# Nanobody swaps against Enquatrovirus Gp29

The target is Gp29 from Enquatrovirus.

Target sequence: MTRIPFLKPRKRTPKLYQKTTEDGLALNQKAIKAVSILVQGKQDAVALRLVVEQILVALTLAQVAKQEGKQETCKTALGALYWLYKDLADNFEMSMDKWQGISCVLALREGQELLSTLPKAEFKLAYTGAHKIVLGSSKDIFNHLKLFKAFYD

Starting nanobody, numbered sequentially along the chain: QVQLVESGGGMVQPGGSLRLSCAASGFSLSDYVTHWVRRAPGKGPEWVSTISSSGDLKYYADSVKGRFTISRDNAKNTLYLQMNSLKPEDTALYYCAKFITFSGSSRFAFGYWGQGTQVTVSS

The two are predicted to dock like this:
Amino acid sequence: MTRIPFLKPRKRTPKLYQKTTEDGLALNQKAIKAVSILVQGKQDAVALRLVVEQILVALTLAQVAKQEGKQETCKTALGALYWLYKDLADNFEMSMDKWQGISCVLALREGQELLSTLPKAEFKLAYTGAHKIVLGSSKDIFNHLKLFKAFYD
Amino acid sequence: QVQLVESGGGMVQPGGSLRLSCAASGFSLSDYVTHWVRRAPGKGPEWVSTISSSGDLKYYADSVKGRFTISRDNAKNTLYLQMNSLKPEDTALYYCAKFITFSGSSRFAFGYWGQGTQVTVSS
């Protein structure tokens, strides 16, 4: 007797339930550590993309949960990241300041809480959308983040 | 209607203490990141402290770290700022805020929801 996690049985292949909540929390925690690296002045584009990705996940989850306050926190952080990507585009160098770092950690904490309390089905959609954005060039990411410019400045 | 009402200000000597309160209505403090901001005479607004929506992350401006403590009572829907070892440069009108905007240049814009509470530190 085998339970299929999707409840839409497809024969022949037992479904390993994807550990989406555990995977999502691990990525979120890694992003919090990445903020620390960036505030220390490390020029780490992978760390920066991970932070953008996980805050976009958090924003999507906050929208699904209809939690206006958490949405605002995420939008503020994405605005901070817009200005960081502007520096990268203009100067080929970035320096995350203390306030940008605080904004990012606050948003990632909101995402962490949402991942612990929301139905797991929403993470995959949120992650897929966020991942597609951060696979783009720094210019593409910068242009997407422009939508949040006003929430930080 | 969202309201934030600050109280607890006053005149104290250097080294003294005050506790500011911010009573919130129209929303729950536990749903929002909330802040203390101050405006000294002739100066623009200055961020002082922030508490996360969960209440477990607390941040402070370097100028107040170790002397000020932000806290919250969810049952009373009230935000607090405990100010110890007060200095003349802490003299300002203090506001609580539901939203602030951070500037990449370290300038802040924020929404005022009350008149603020005056803190005056002088000999």

All structures and binding effects described here are predicted by computation, and none is measured at the bench.

## Step 1: Tyr32 to Ser, Ser52 to Gly, Ile100 to His

The starting nanobody is the first parent, the design to beat. Its Tyr32, in CDR1, rests on target Gly69, while Ser52 in CDR2 and Ile100 in CDR3 graze target Leu106 and Thr76, respectively. With the three swaps, predicted affinity decreases sharply. The binder cannot be placed reliably, so the new contacts are unknown. Losing the ring over Gly69 may contribute, since glycine leaves backbone exposed for a flat side chain to cover.

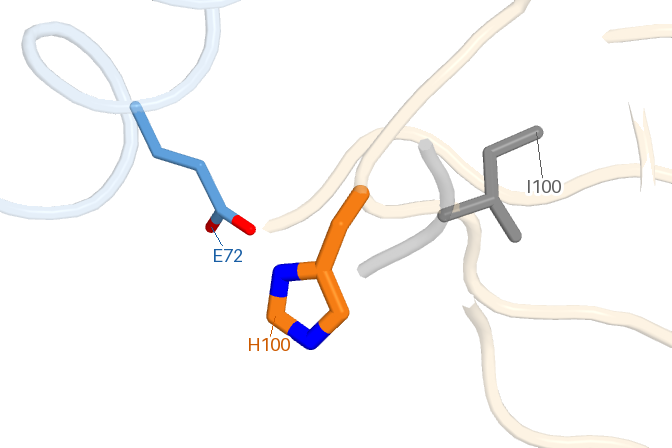
Ile100 to His near target Glu72, with the old side chain gray, the new one orange and target residues blue. Throughout, dashed lines are the polar contacts of just the one model drawn; only those that persist from model to model count as bonds in the text.

## Step 2: Asp56 to Tyr, Phe99 to Lys

Binder Asp56, in CDR2, forms a salt bridge with target Arg109, and Phe99, in CDR3, lies against target Glu72. The result is a large predicted loss. Lysine could in principle pair with Glu72, but there is no dependable model to show this or to explain the loss.

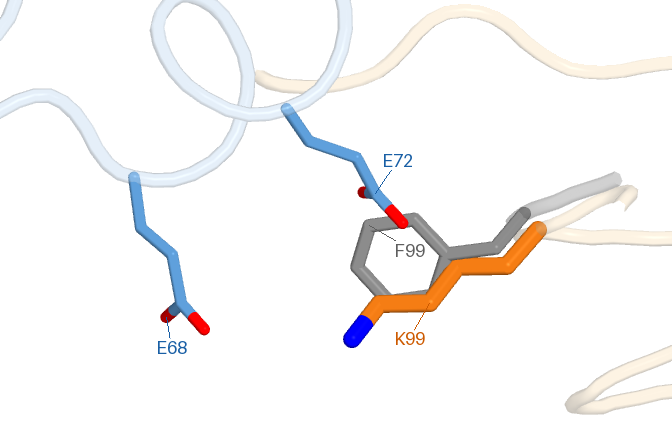
Phe99 to Lys, with target Glu68 and Glu72.

## Step 3: Tyr32 to Gln, Thr101 to Trp

The parent's Tyr32 covers target Gly69, and Thr101 in CDR3 sits against target Tyr152 and Asp153. This pair is predicted to be very harmful. Gln32 still meets Gly69. Trp101 contacts target Phe151 and Tyr152 and hydrogen-bonds to the Phe151 backbone, while binder His35 and Ile100 reach target Trp99. These added contacts do not explain the loss.

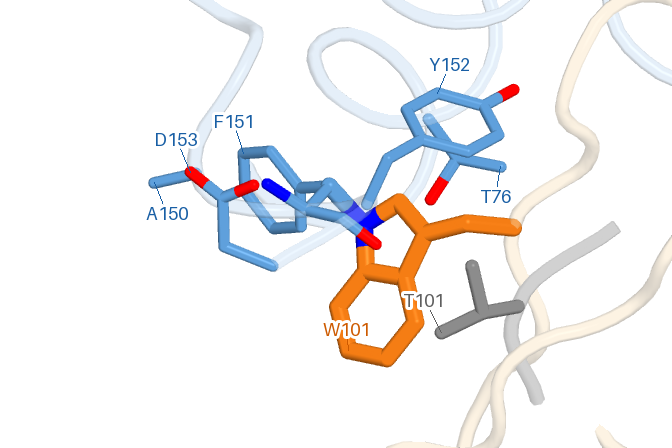
Thr101 to Trp, with target Thr76 and Ala150 through Asp153.

## Step 4: Phe99 to Asn, Gly104 to Leu, Ser106 to Gly

All three swaps are in CDR3, where Phe99 leans on target Glu72, Gly104 skims target Asp97 and Tyr152, and Ser106 has no lasting partner. Predicted affinity is about unchanged, and the parent stays. Asn99 hydrogen-bonds to Glu72, and Leu104 meets target Trp83. The ring at binder position 99 appears dispensable, perhaps because these contacts compensate.

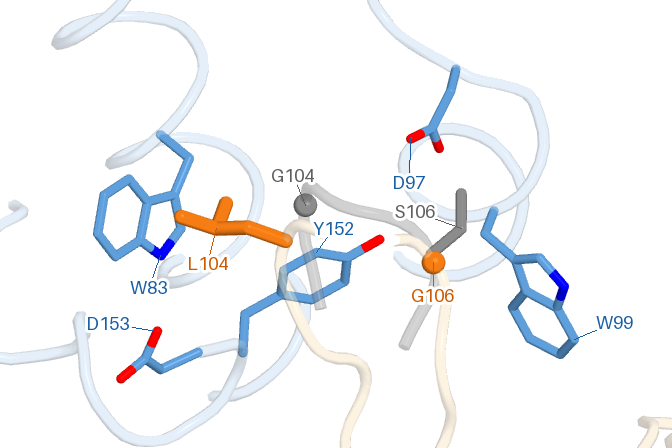
Gly104 to Leu and Ser106 to Gly, with target Trp83, Asp97, Trp99 and Tyr152.

## Step 5: Tyr32 to Lys, Thr101 to Ile

Lysine replaces the binder's ring on target Gly69, and isoleucine replaces its threonine beside target Tyr152 and Asp153. A large predicted loss follows, with no trustworthy placement of the binder. A flexible, charged chain may be a poor substitute for tyrosine, though either swap could be responsible.

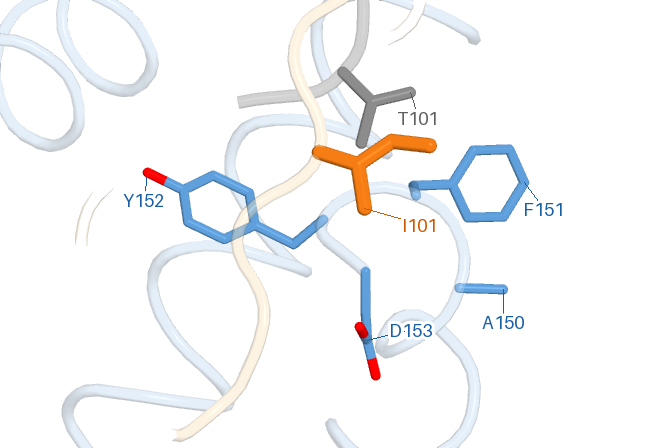
Thr101 to Ile, with target Ala150 through Asp153.

## Step 6: Ser54 to Asp, Ile100 to Leu, Thr101 to Val

Ser54 in CDR2 brushes target Arg109 and Glu113. Binder Ile100 grazes target Thr76, and Thr101 contacts target Tyr152 and Asp153. Predicted affinity decreases greatly. The modelled complex is too uncertain to tell whether the added charge or the reshaped CDR3 side chains are the cause.

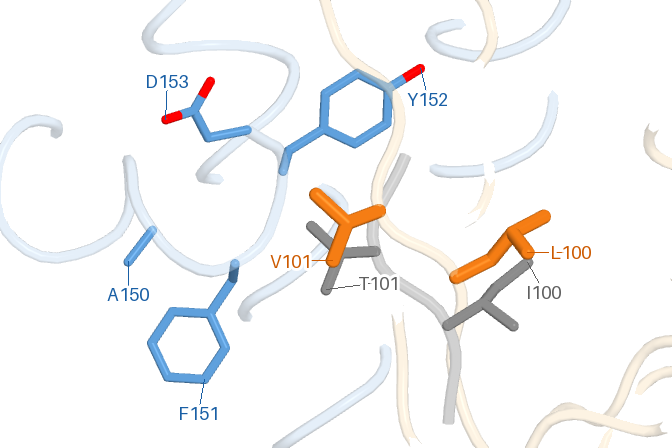
Thr101 to Val and Ile100 to Leu, with target Ala150 through Asp153.

## Step 7: Asp31 to Glu, Phe99 to Glu, Ser103 to Gly

Asp31 in CDR1 lightly touches target Gly69 and Lys70. In CDR3, Phe99 rests on target Glu72, and Ser103 skims target Tyr152 and Asp153. Together the swaps are predicted to be very harmful. No reliable arrangement emerges, but repulsion between binder Glu99 and target Glu72 is a plausible contributor.

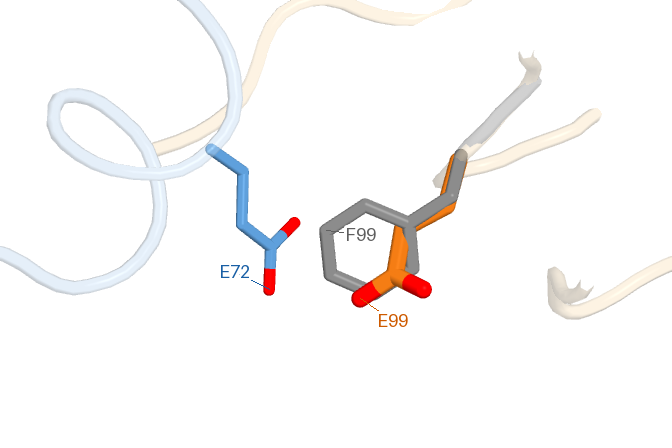
Phe99 to Glu, with target Glu72.

## Step 8: Tyr32 to His, Tyr59 to Trp, Ser106 to Arg

Binder Tyr32 covers target Gly69, Tyr59 in CDR2 lies on the hydrophobic target pair Ile102 and Leu106, and binder Ser106 has no stable contact. This brings a steep predicted loss and leaves the binder's position unresolved. Tryptophan might be too bulky for that helical patch, or histidine might cover Gly69 less well.

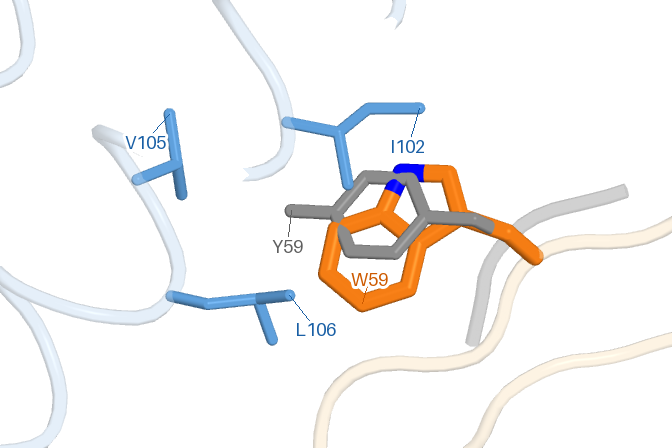
Tyr59 to Trp, with target Ile102, Val105 and Leu106.

## Step 9: Val33 to Ile, Thr101 to Val, Gly104 to Arg

Val33 in CDR1 nestles against target Thr73 and Leu106. In CDR3, Thr101 meets target Tyr152 and Asp153, and Gly104 just reaches target Asp97 and Tyr152. Predicted affinity decreases markedly, and the new contacts cannot be read with confidence. Crowding by the larger side chains at binder positions 33 or 104 is one possibility.

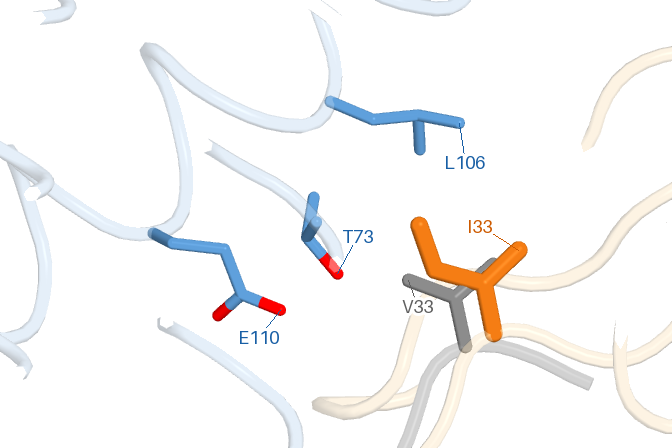
Val33 to Ile, with target Thr73, Leu106 and Glu110.

## Step 10: Phe102 to Tyr, Ser103 to Gly

Phe102 in CDR3 lies against target Trp99 and Tyr152 and shares a backbone-to-backbone hydrogen bond with target Asp153. Binder Ser103 skims those last two residues. Predicted affinity increases, and this design becomes the parent.

Tyr102 hydrogen-bonds to target Asp97 and settles against Asp97, Trp99 and Gln100. Binder Gly103 brushes target Tyr152, and binder Ile100 gains contact with Trp99. The hydroxyl probably suits a site that mixes aromatic and polar groups, and glycine may help the loop adjust, but neither swap is tested alone.

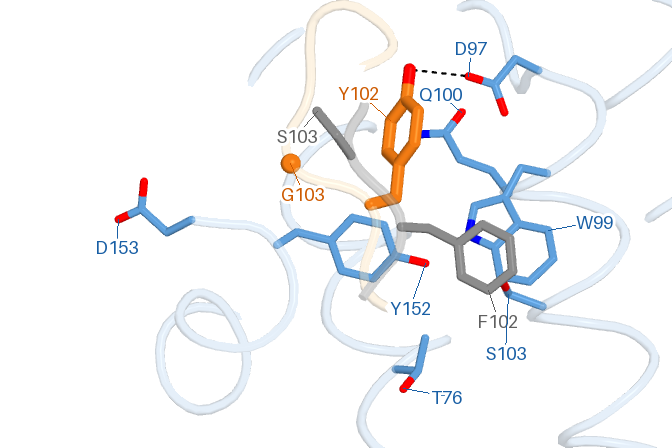
Phe102 to Tyr and Ser103 to Gly, with target Asp97, Trp99, Gln100, Tyr152 and Asp153.

## Step 11: Tyr32 to Leu, Ser53 to Asp, Phe108 to Leu

In the new parent, Tyr32 covers target Gly69, Ser53 in CDR2 hydrogen-bonds to target Glu110, and Phe108 in CDR3 leans on target Trp99. The predicted loss is large, and no convincing complex forms in the model. Aspartate may repel Glu110, and removing two aromatic rings may also cost packing.

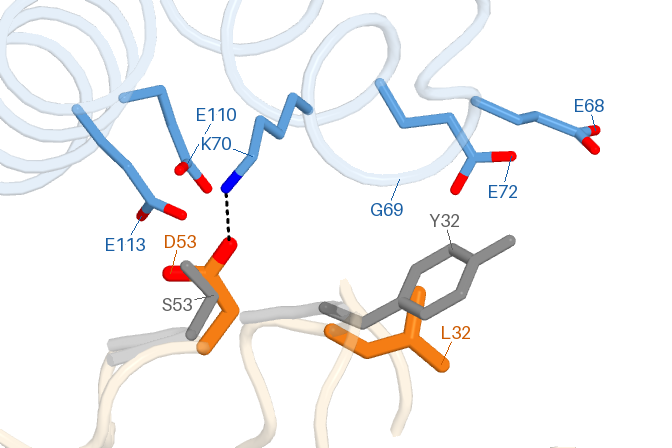
Ser53 to Asp and Tyr32 to Leu, with target Gly69, Lys70, Glu72 and Glu110.

## Step 12: Leu29 to Phe, Thr101 to Val

Leu29 in CDR1 has no regular target contact, and binder Thr101 now only grazes target Phe151. The pair is predicted to be harmless but is not carried forward. Phe29 also finds no partner, while Val101 rests on target Ala150. The threonine hydroxyl seems unnecessary in this parent, which hints that the accompanying swaps matter more in steps 6 and 9.

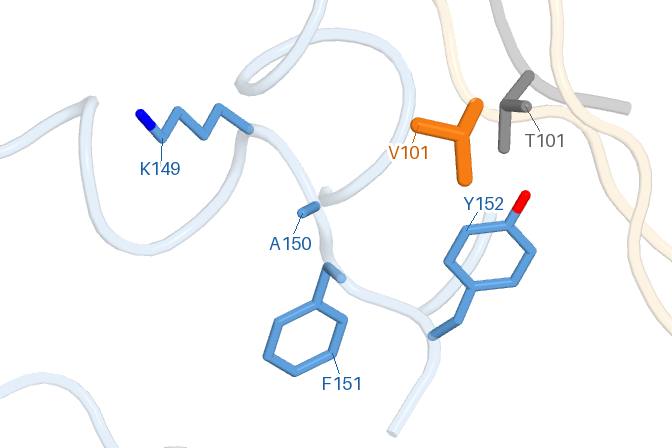
Thr101 to Val, with target Lys149 through Tyr152.

## Step 13: Thr101 to Trp, Tyr102 to Met, Gly104 to Thr

Binder Thr101 and Gly104 lightly touch target Phe151 and Tyr152, respectively, while Tyr102 engages target Asp97, Trp99 and Gln100. Predicted affinity decreases steeply. Trp101 spreads over target Ala150, Phe151 and Tyr152, but Met102 keeps only Trp99. Thr104 has no steady partner, and binder Phe108 leaves Trp99. Methionine cannot reproduce the hydroxyl's bond to Asp97, which may explain part of the loss.

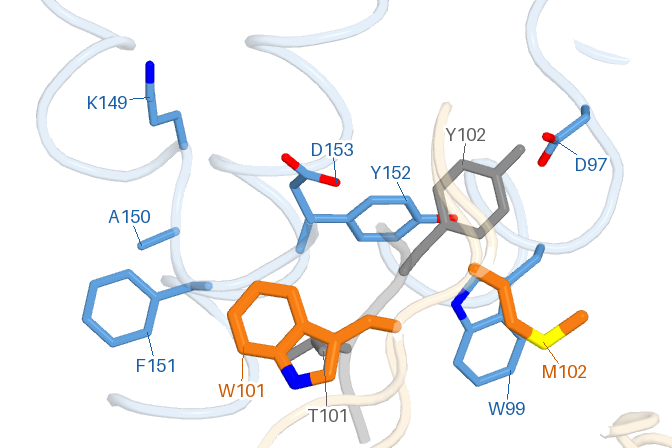
Tyr102 to Met and Thr101 to Trp, with target Asp97, Trp99 and Lys149 through Asp153.

## Step 14: Asp31 to Tyr, Ser54 to Gly

Binder Asp31 skims target Gly69 and Lys70, and Ser54 has no persistent contact in this parent. These swaps are predicted to be very harmful. Tyr31 makes the same faint contacts and Gly54 adds none, but binder Tyr102 loses its hydrogen bond to target Asp97. The local contacts offer no explanation, so the effect may be indirect.

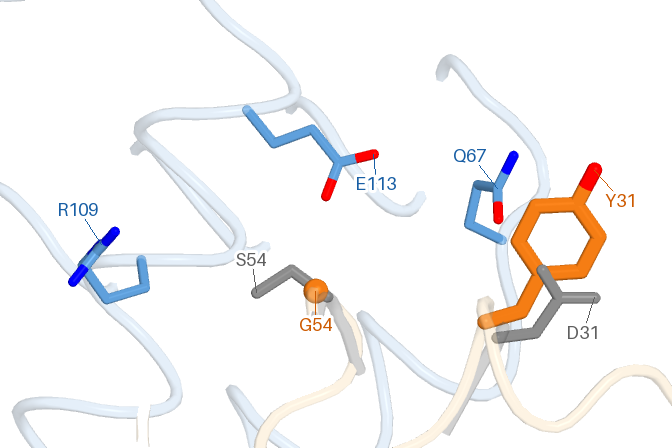
Asp31 to Tyr and Ser54 to Gly, with target Gln67, Arg109 and Glu113.

## Step 15: Tyr32 to Leu, Ile100 to Val

The parent's Tyr32 rests on target Gly69, and its Ile100 on target Trp99. Shrinking both gives a large predicted loss. Leu32 scarcely reaches Gly69, Val100 shifts to target Tyr152, and binder Tyr102 loses contact with target Gln100. The smaller side chains probably fill this interface less well.

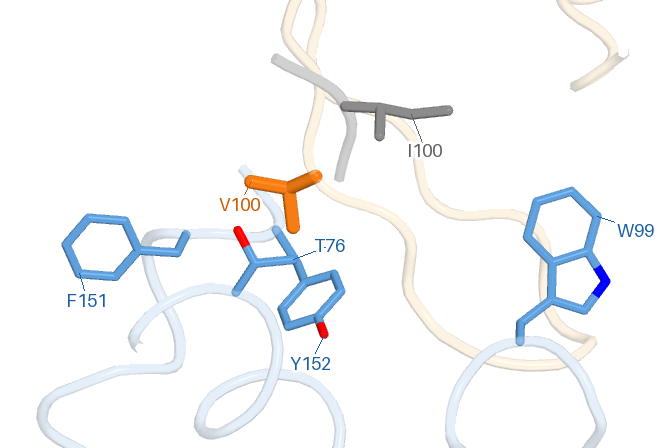
Ile100 to Val, with target Thr76, Trp99, Phe151 and Tyr152.

## Step 16: Phe99 to Gly, Gly104 to Pro, Gly111 to Lys

In the parent's CDR3, Phe99 only brushes target Glu72 and Thr76, Gly104 grazes target Tyr152, and Gly111 has no stable partner. The combination is predicted to be helpful and becomes the parent.

The Gly99 backbone hydrogen-bonds to Glu72, Pro104 lies against target Trp83, and Lys111 makes no lasting contact. Binder Lys98 gains a salt bridge to Glu72, and binder Tyr102 reaches Thr76 but gives up its hydrogen bond to target Asp97. Binder Trp47 and Ile100 lose contact with target Ile102 and Trp99, respectively, and binder Lys65 approaches the like-charged target Lys98.

Removing the phenyl ring may open Glu72 to polar partners, while proline may stiffen the loop against Trp83. The swaps arrive together, so none can take sole credit.

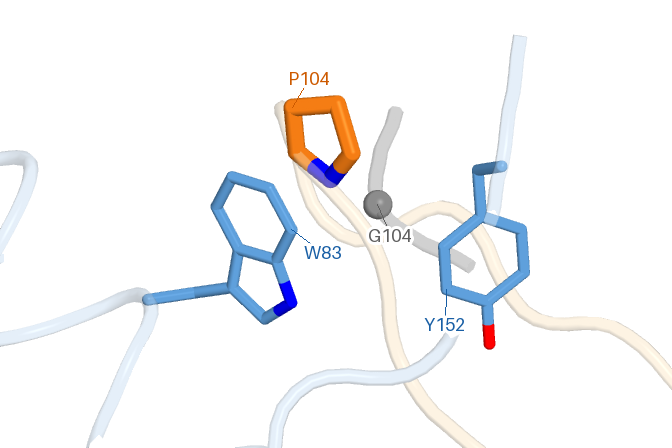
Gly104 to Pro, with target Trp83 and Tyr152.

## Step 17: Asp56 to Lys, Thr101 to Ser

Binder Asp56 forms its salt bridge with target Arg109, and Thr101 now sits on target Ala150. Predicted affinity holds roughly steady, and the parent is kept. Ser101 retains the Ala150 contact, while Lys56 has no regular partner. The bridge therefore seems to contribute little, perhaps because water competes for both charges.

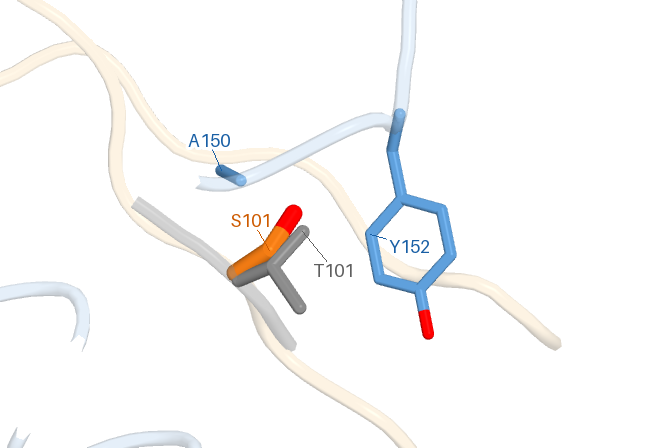
Thr101 to Ser, with target Ala150 and Tyr152.

## The resulting design

The best design comes from step 16 and shows a large predicted gain over the start. It carries Phe99 to Gly, Phe102 to Tyr, Ser103 to Gly, Gly104 to Pro and Gly111 to Lys, and its interface is modelled with confidence.

Final sequence: QVQLVESGGGMVQPGGSLRLSCAASGFSLSDYVTHWVRRAPGKGPEWVSTISSSGDLKYYADSVKGRFTISRDNAKNTLYLQMNSLKPEDTALYYCAKGITYGPSSRFAFKYWGQGTQVTVSS

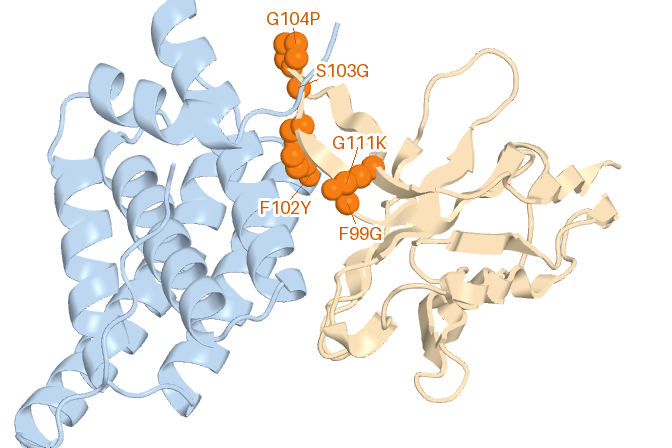
The whole final complex, with the target pale blue, the binder pale orange and side chains that differ from the start as orange spheres.

## What Gp29 wants from a binder

The predictions favor a CDR3 built around tyrosine at position 102. In the final model it contacts target Thr76, Ala80, Trp99, Gln100 and Ser103. It hydrogen-bonds to that serine and the Trp99 backbone, and its own backbone bonds to target Trp83. Around it, the favored loop has glycines at 99 and 103 and proline at 104, with binder Lys98 and the Gly99 backbone engaging target Glu72. A small side chain at binder position 101 suffices for target Ala150.

Elsewhere, the predictions favor keeping the binder's aromatic Tyr32 on target Gly69 and Glu72, and its small polar Ser53 by target Glu110. Binder Val33, Leu57 and Tyr59 supply nonpolar surface around target Leu106. The salt bridge from binder Asp56 looks optional.

The predictions argue against replacing binder Tyr32 or Ile100, putting a charge at 99, or putting tryptophan at 101. Every design with such a swap shows a large predicted loss, although each also carries other swaps, so these cautions rest on recurring patterns rather than isolated tests.